User: The target is the polymerase beta nucleotidyltransferase domain-containing protein from Candidatus Wolfebacteria.

Target sequence: MDEALIILFGSRAKGTARESSDFDVAVLKDHPIDYFGSEFGDMLRFMSEKFHMPYDRIDLVDLFDASPLLWHEAATHGKLLQGIEGQFVGFKIRAWKRFMGAQKLYRMRFTHLAEKMKTFT

Starting antibody Fv, numbered sequentially along each chain: VH: EVQLVESGGGLVQPGGSLRLSCAASGFTVSSYSMHWVRQAPGKGLEWVASINLRIGKTSYADSVKGRFTISADTSKNTAYLQMNSLRAEDTAVYYCARFKDPTDYSDRYAIYLDYWGQGTLVTVSS VL: DIQMTQSPSSLSASVGDRVTITCRASQSIAKILAWYQQKPGKAPKLLIYSASNLQSGVPSRFSGSRSGTDFTLTISSLQPEDFATYYCQQVFSYFTFGQGTKVEIK

The two are predicted to dock like this:
């Protein structure tokens, strides 16, 4: 956990959360989380104890191989809970680059759909 | 079209050895955690072993530790279970299964065994 | 370490019946629980993940719910193809399967 970025994101980071809302917690390490073994449960326990989050309401998310959209969500409104600030800045820059690349593909698909709509009229 | 095909089961005497194979198609075994789950006749499911080449980890149930070895050959896209010092209690159908873990925001809690083979029967009897 | 206690071990039911199967975890596993269906001579098939999410292609008569460490699989109106054995599985830390519930025709 010492070398991980731990980021609160989602509704609680945006300030739109209800008391019943889950805690969306993103983790970026130099390797993917082992969801099979004890690592996943140990991380939930660590988050609960260190950040005083209800154990059963933590939505832990691995950023290692995550999509550009998930990186964007964590970067844009995320609050760094633990990790090196310089690494968090680097993460945000990479997230924006990945998101802009994905936006190009989304716009290409929208343009394609718009052309198809013209052929129906 | 993900497929898993187990082979190598059969009749073996106590103390003997067998090697099970799980040939995969439609995905690369090096990208997933691969598991063996067994089911004794008329009994429930029991996890046996796993290999995850993404993180370089193998794991074993206590009941098979020191006797079974899980491995994979990426060039053949195949996982293996080497079973040594077999006992009557090891008699079961052995399933190979692929572990699904989260990969996306909408997929965060999709954690399960998503594809299973048909199984291969191992009978340990004198 | 994490034990799953599944009940009942078997039940008899008729087509159209509402069927409820429960699993209790020995400690909190959040919502990280899957339900599988297994027919004789076949591999298990995933029905529900994350306690309540239906897998693609699974009929809507199947549902899952959670109350603390108690998890429930419900079949709202049993169909002939639903006679099978059902297993819960915790995937919070390693695997532990419940003992299974055999659903038999009455």
């Amino acid at each position: 956990m010492d070398e991980a970025l731990i980021i609160l994101f989602g509704s609680r980071a945006k300030g739109t959360a209800r008391e019943s809302s889950d805690f969306d917690v993103a983790v970026l390490k130099d390797h993917p989380i082992d969801y099979f073994g004890s690592e996943f449960g140990d991380m939930l326990r660590f988050m609960s104890e260190k950040f005083h989050m209800p154990y059963d309401r933590i939505d832990l998310v691995d950023l290692f191989d995550a999509s550009p959209l998930l990186w964007h969500e964590a970067a844009t409104h995320g609050k760094l809970l633990q990790g090196i600030e310089g690494q968090f800045v680097g993460f945000k820059i990479r997230a924006w680059k990945r998101f802009m690349g994905a936006q190009k593909l989304y716009r290409m698909r929208f343009t394609h759909l718009a052309e198809k709509m013209k052929t129906f009229t | 079209e993900v497929q898993l095909v187990e082979s190598g089961g059969g009749l073996v005497q106590p103390g003997g050895s067998l090697r099970l194979s799980c040939a995969a198609s439609g995905f690369t075994v090096s990208s997933y955690s691969m598991h063996w789950v067994r089911q004794a006749p008329g009994k429930g499911l029991e996890w046996v072993a796993s290999i995850n080449l993404r993180i370089g980890k193998t794991s074993y149930a206590d009941s098979v530790k020191g006797r079974f070895t899980i491995s994979a050959d990426t060039s053949k896209n195949t996982a293996y279970l080497q079973m040594n010092s077999l006992r009557a209690e090891d008699t079961a159908v052995y399933y190979c299964a692929r572990f699904k873990d989260p990969t996306d925001y909408s997929d965060r809690y999709a954690i399960y065994l998503d594809y299973w083979g048909q199984g291969t029967l191992v009978t340990v009897s004198s | 370490d994490i034990q799953m206690t599944q009940s009942p071990s078997s039940l008899s039911a008729s087509v159209g019946d509402r069927v409820t199967i429960t699993c209790r975890a020995s400690q909190s596993i959040a919502k990280i629980l899957a339900w599988y269906q297994q027919k004789p001579g076949k591999a298990p098939k995933l029905l529900i993940y994350s306690a309540s999410n239906l897998q693609s292609g699974v009929p809507s008569r199947f549902s899952g719910s959670r109350s603390g460490t108690d998890f429930t699989l419900t079949i709202s109106s049993l169909q002939p193809e639903d006679f099978a054995t059902y297993y819960c599985q915790q995937v919070f830390s390693y695997f532990t399967f419940g003992q299974g519930t055999k659903v038999e025709i009455k």

Expert: All structures and binding outcomes here are computed predictions, not measurements.

User: True or false: relative to the starting design, H:I55L, H:R108P and L:V91T together would favor binding. H: and L: mark the antibody's heavy and light chains, and bare residues are the target's.

Expert: True, as predicted, and this variant becomes the incumbent. In CDR-H3, H:R108 forms salt bridges with D24 and D59 and touches V61, whereas proline only rests against D59. It may compensate by stiffening the loop, but the swaps share the credit. H:L55 in CDR-H2 keeps the contacts with P32 and D34, and L:T91 in CDR-L3 still just grazes Y35.

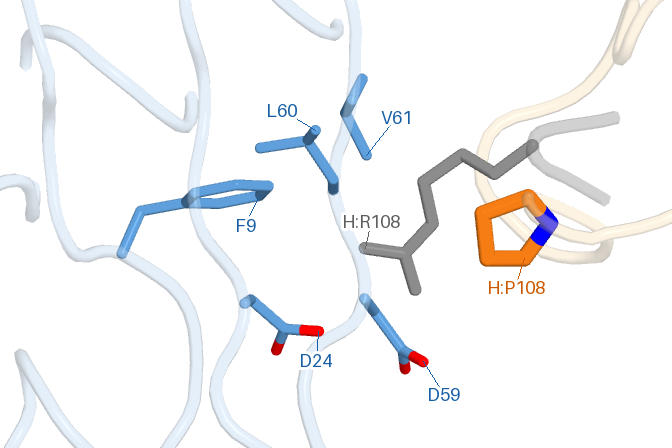
H:R108P is shown near D24, D59 and V61, with the old side chain gray, the new one orange and target residues blue. Dashes in these pictures mark polar contacts in a single prediction; the discussion ignores those that don't recur across predictions.

User: Predict the direction in which H:D101T with L:F95S shifts affinity.

Expert: Upward; predicted affinity rises, and both swaps carry forward. H:T101 in CDR-H3 still lies against Y35, now without a charge beside the ring, and L:S95 in CDR-L3 still meets F36. Elsewhere, H:Y105 leaves V61 and H:Y109 loses packing on I58, but H:D104 settles against A66 and hydrogen bonds to the backbone and side chain of S67. That new anchor may explain the gain.

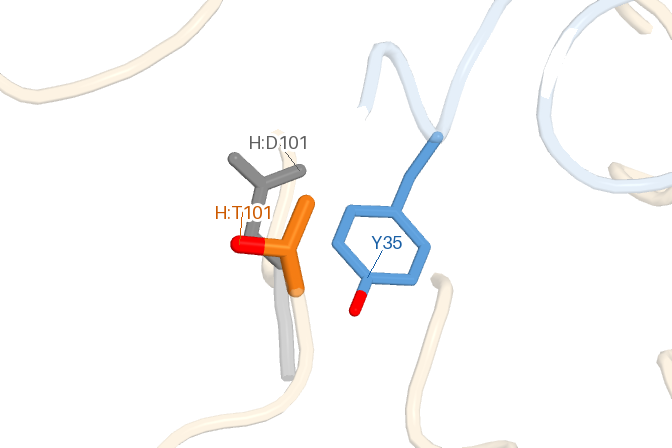
H:D101T is shown beside Y35.

User: If H:P102V, L:S93N and L:Y94W were made, would you call the result a stronger or weaker binder?

Expert: Weaker, by prediction, so the incumbent stays. In CDR-L3, L:N93 makes firmer contact with S38, and L:W94 adds a backbone hydrogen bond with G37 to the existing one with F36. Valine replaces proline against Y35. However, H:S50 leaves F36, and H:D104 loses A66 and its bond to the S67 backbone, which may outweigh the light chain's gains.

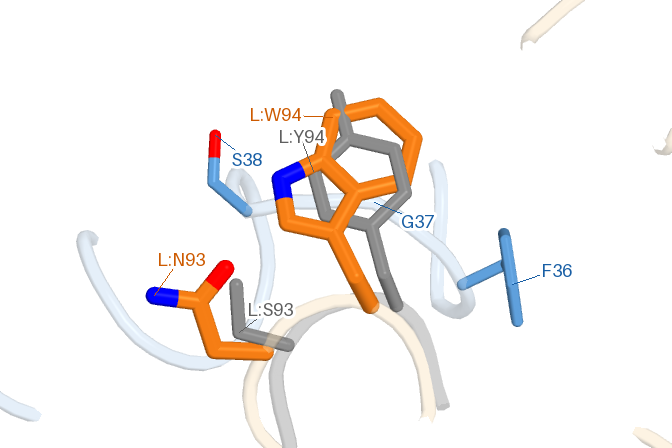
L:Y94W and L:S93N are shown with F36, G37 and S38.

User: With H:P102L alone, is binding tightened or loosened?

Expert: Loosened, by the look of the prediction, and the swap is dropped. H:P102 sits against Y35, while the larger leucine hardly reaches it. H:Y105 regains V61, but H:D104 loses its hold on A66 and S67. Proline's ring restricts the backbone, so I infer that it helps shape CDR-H3 and position H:D104.

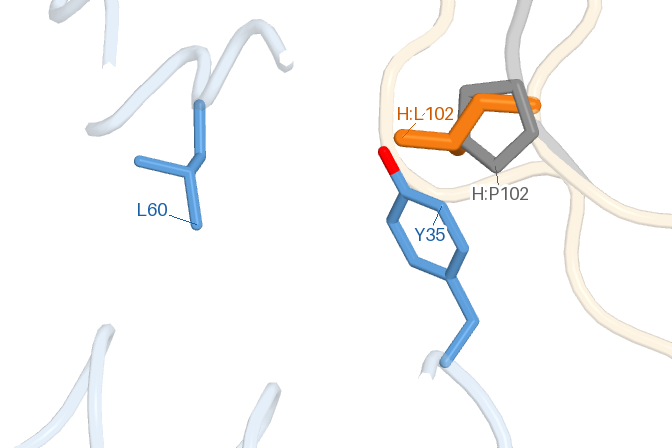
H:P102L is shown near Y35 and L60.

User: Would ordering H:P102M with L:T91Y give me a better binder than I have now?

Expert: No, a worse binder is expected, so keep the incumbent. Methionine preserves contact with Y35, which L:Y91 only brushes, as threonine does. New contacts include a salt bridge from L:K31 to D59, yet H:D104 loses A66, L70 and the S67 backbone bond. Touching Y35 seems insufficient to replace proline, though the light-chain swap may also contribute.

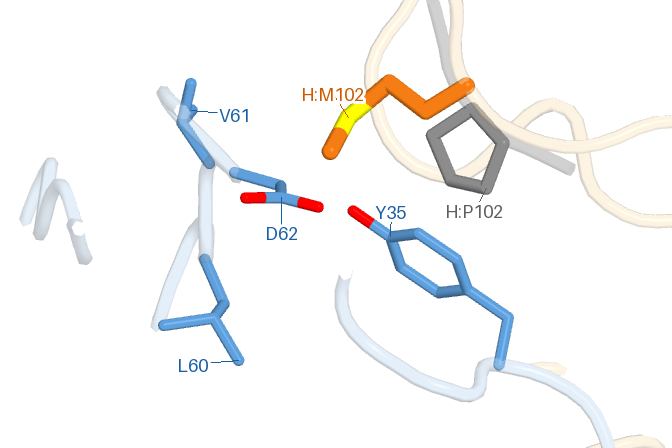
H:P102M is shown with Y35, L60, V61 and D62.

User: True or false: relative to the incumbent, H:K57L, H:F99Y and L:I32R would favor binding.

Expert: False; they are predicted to disfavor it and are left behind. In CDR-H2, leucine still touches D34 but cannot form lysine's salt bridge. H:Y99 in CDR-H3 keeps phenylalanine's contacts with Y35 and F36. L:R32 in CDR-L1 stays on F40 and adds a hydrogen bond to the Y35 backbone. The lost charge pair and the release of H:D104 from S67 are plausible costs, but this step isolates neither.

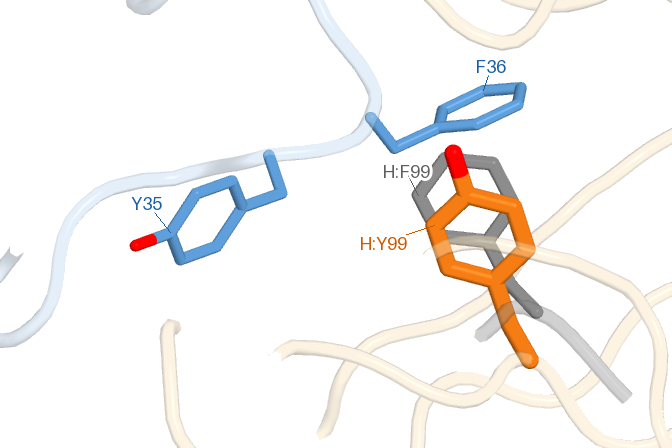
H:F99Y is shown beside Y35 and F36.

User: Which way does H:L55I with H:F99L shift affinity?

Expert: Neither direction; predicted affinity is about unchanged, and the incumbent stands. Isoleucine covers P32 and D34 as leucine does. H:L99 keeps F36 but gives up Y35, while H:Y105 gains packing and a hydrogen bond with E73. A nonaromatic hydrophobic side chain appears tolerable at H:99, at least in this pairing.

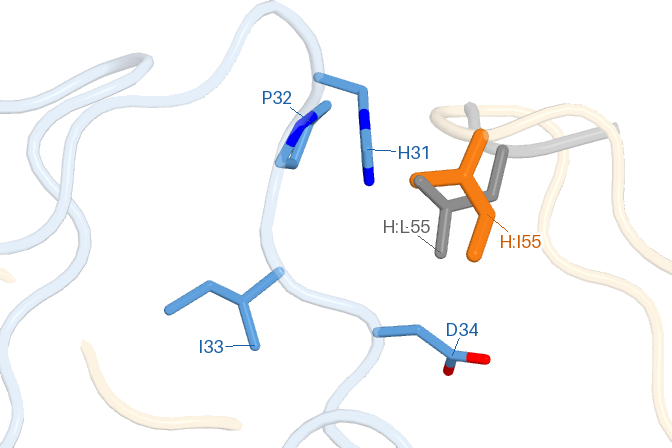
H:L55I is shown with H31, P32, I33 and D34 of the target.

User: Would H:P102V, H:Y109Q and L:S93K make a stronger or weaker binder?

Expert: Weaker, as modelled, so none is kept. H:V102 has no stable contact with the target. H:Y109 hydrogen bonds to the backbones of Y55 and I58, and glutamine retains only the I58 bond. L:K93 reaches S38, and L:K31 gains salt bridges with D22 and D59, but H:D104 comes off A66 and S67. Either heavy-chain swap could be unsettling CDR-H3.

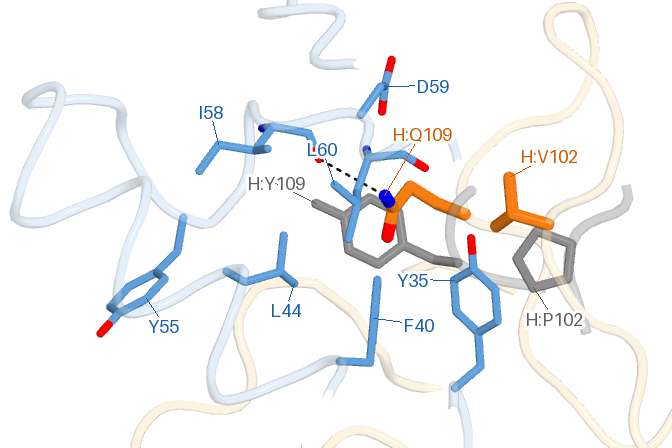
H:Y109Q and H:P102V are shown among Y35, F40, Y55, I58 and D59.

User: Do H:F99P and H:T101S tighten or loosen binding?

Expert: They loosen it greatly in the prediction, and both are discarded. In the incumbent, H:F99 meets Y35 and F36, and H:T101 meets Y35. The variant has no reliable modelled placement, so its contacts cannot be read. Proline removes a large hydrophobic surface and a backbone NH, which might distort the base of CDR-H3, but the serine's part is unknown.

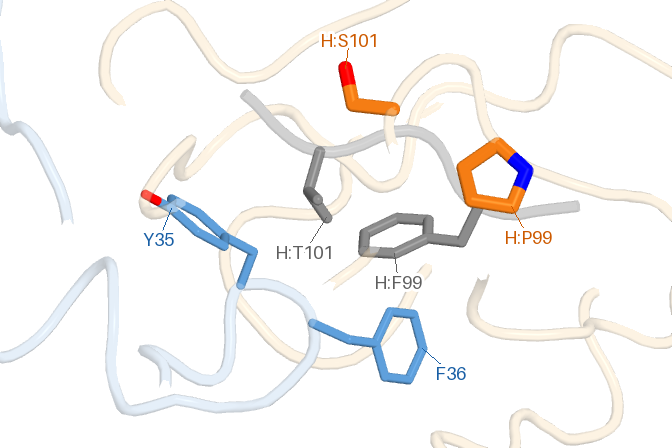
H:F99P and H:T101S are shown near Y35 and F36, with the variant laid onto the incumbent's pose.

User: Would ordering H:F99K, L:S28F and L:A30M get me a better binder?

Expert: No, a much worse one is predicted, and the incumbent remains. CDR-L1 gains contact: L:F28 touches D56 as well as Y55, and L:M30 packs against F40 and L44, where alanine only skims Y55. But H:K99 loses Y35, and H:D104 loses A66 and S67. Since the leucine variant gives up Y35 with no net cost, I suspect lysine's charge beside F36, or crowding from the bulkier CDR-L1.

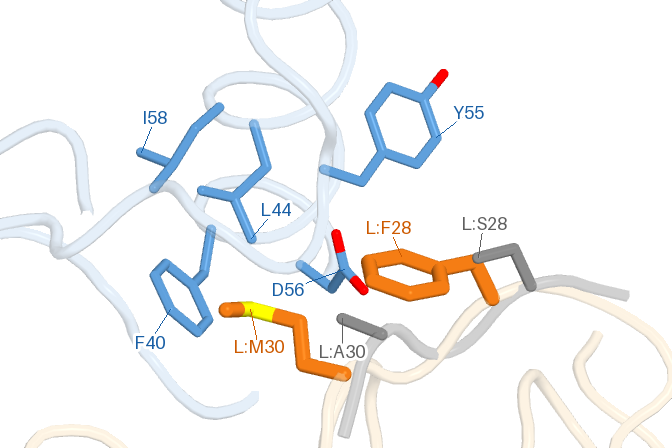
L:A30M and L:S28F are shown with F40, L44, Y55 and D56.

User: True or false: H:L55V with L:F92L would favor binding over the incumbent.

Expert: False; predicted binding is essentially unaffected, and neither swap is adopted. Valine keeps P32 and D34, suggesting that this spot accepts several aliphatic shapes. In CDR-L3, L:L92 lies against G41 as phenylalanine does, and also touches F40. Glycine leaves an open patch on the target's helix that either hydrophobic side chain can apparently cover.

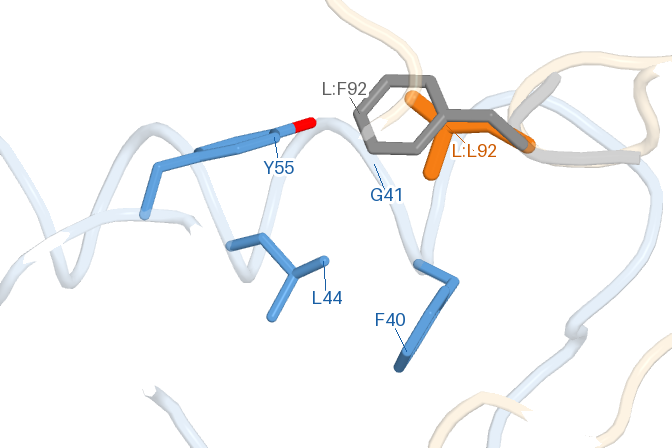
L:F92L is shown with F40, G41, L44 and Y55.

User: Predict how H:K57P with L:S28T shifts affinity.

Expert: Downward; affinity is expected to drop, so the incumbent holds. L:T28 touches Y55 just as serine does, but H:P57 loses the salt bridge and barely reaches D34. H:Y105 picks up F9, D24 and V61, while H:D104 leaves A66 and S67. Together with the leucine variant, this suggests that H:K57's charge is useful, although neither step changes it alone.

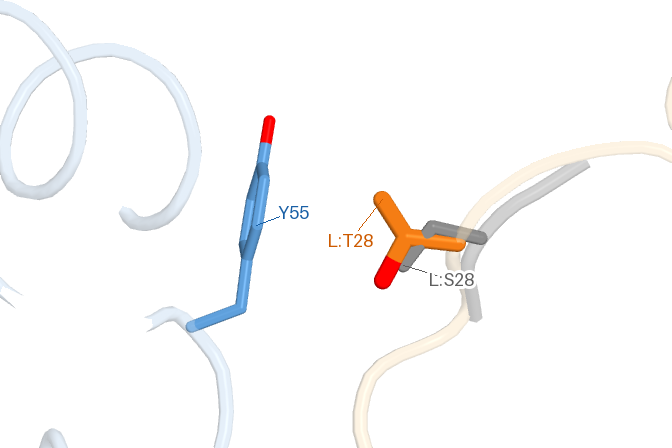
L:S28T is shown beside Y55.

User: If only L:I32A were made, would the binder be stronger or weaker?

Expert: Stronger, by prediction, making this the new incumbent. Isoleucine presses against F40, while alanine has no lasting target contact. Elsewhere, L:Y94 gains S38 and H:S50 loses F36. The contacts do not readily explain the gain. Perhaps the smaller side chain relieves crowding around F40.

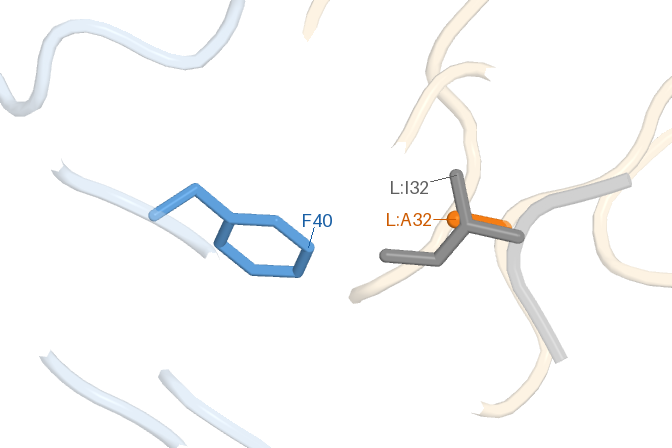
L:I32A is shown beside F40.

User: With H:Y109G, is binding tightened or loosened?

Expert: Loosened, as computed, and the tyrosine stays. In the incumbent, its ring packs against F40 and L44, and it hydrogen bonds to the I58 backbone. Glycine does none of this and merely grazes D59. H:D104 also loses its bonds to S67, and L:K31's new salt bridges with D22 and D59 fail to compensate. Tyrosine probably both covers a hydrophobic patch and steadies the loop.

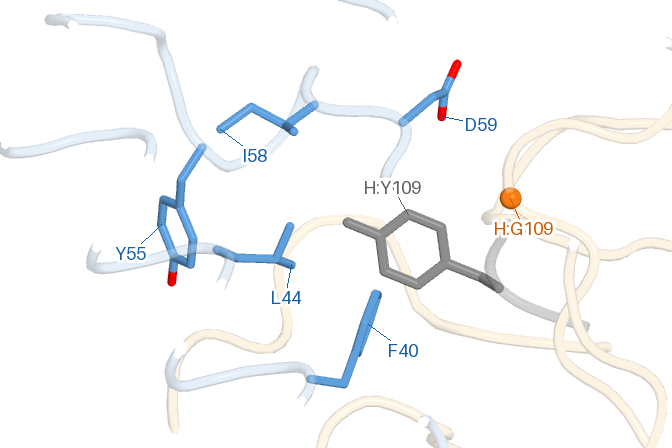
H:Y109G is shown with F40, L44, Y55, I58 and D59.

User: Would ordering H:L55I, H:P108Y and L:A32M give me a better binder?

Expert: No, the prediction is far worse, and these swaps are set aside. H:I55 keeps P32 and D34 but loses the target's H31. H:Y108 adds V61 to the D59 contact, L:M32 restores packing on F40, and H:D104 detaches from S67. Isoleucine at H:55 is tolerated in an earlier step, so losing the proline or adding bulk near F40 seems the likelier cause.

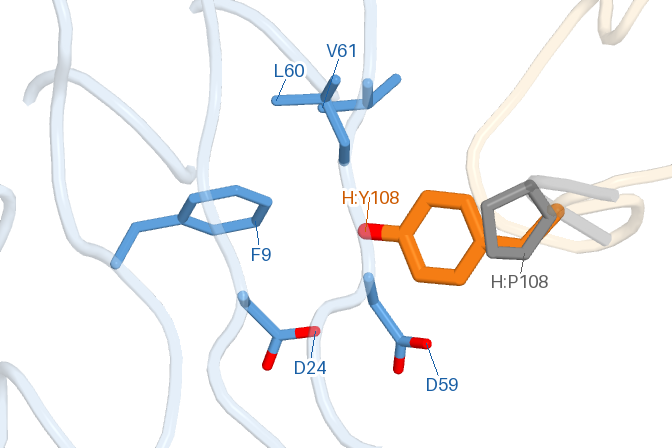
H:P108Y is shown near D24, D59 and V61.

User: Which design comes out best, and what does this target want from a binder?

Expert: The best carries H:I55L, H:D101T, H:R108P, L:I32A, L:V91T and L:F95S. It is predicted to bind far better than the start, with a confidently modelled interface.

Its sequence is: VH: EVQLVESGGGLVQPGGSLRLSCAASGFTVSSYSMHWVRQAPGKGLEWVASINLRLGKTSYADSVKGRFTISADTSKNTAYLQMNSLRAEDTAVYYCARFKTPTDYSDPYAIYLDYWGQGTLVTVSS VL: DIQMTQSPSSLSASVGDRVTITCRASQSIAKALAWYQQKPGKAPKLLIYSASNLQSGVPSRFSGSRSGTDFTLTISSLQPEDFATYYCQQTFSYSTFGQGTKVEIK

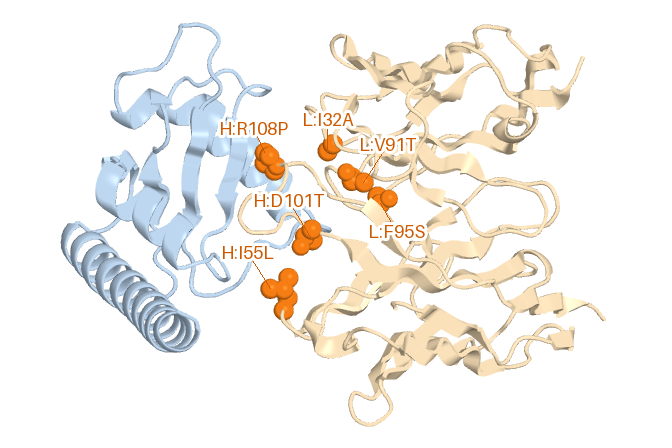
The whole final complex is shown with the target pale blue, the binder pale orange and the changed side chains as orange spheres.

The predictions favor hydrophobic cover for the target's Y35 and F36 loop. H:F99 meets both rings, H:T101 and H:P102 meet Y35, and H:H35, H:W47 and L:Y94 surround F36. On the neighboring helix, they favor tyrosine at H:109 against F40 and L44, phenylalanine or leucine at L:92 over G41, and a small alanine at L:32.

They also favor a CDR-H3 that holds H:D104 against S67, with proline at H:102 and probably H:108. Every weaker variant with a readable pose loses the bond from H:D104 to the S67 backbone. Around this core, H:55 accepts leucine, isoleucine or valine, and H:K57 appears worth keeping opposite D34. H:R54 pairs with D65 and L:R66 with D56, though neither is varied.

The predictions argue against replacing H:P102 or stripping the side chain from H:Y109. Less certainly, since these swaps come in groups, they disfavor proline or lysine at H:99 and added bulk in CDR-L1. Extra contacts are not favored when they come at the expense of the S67 anchor.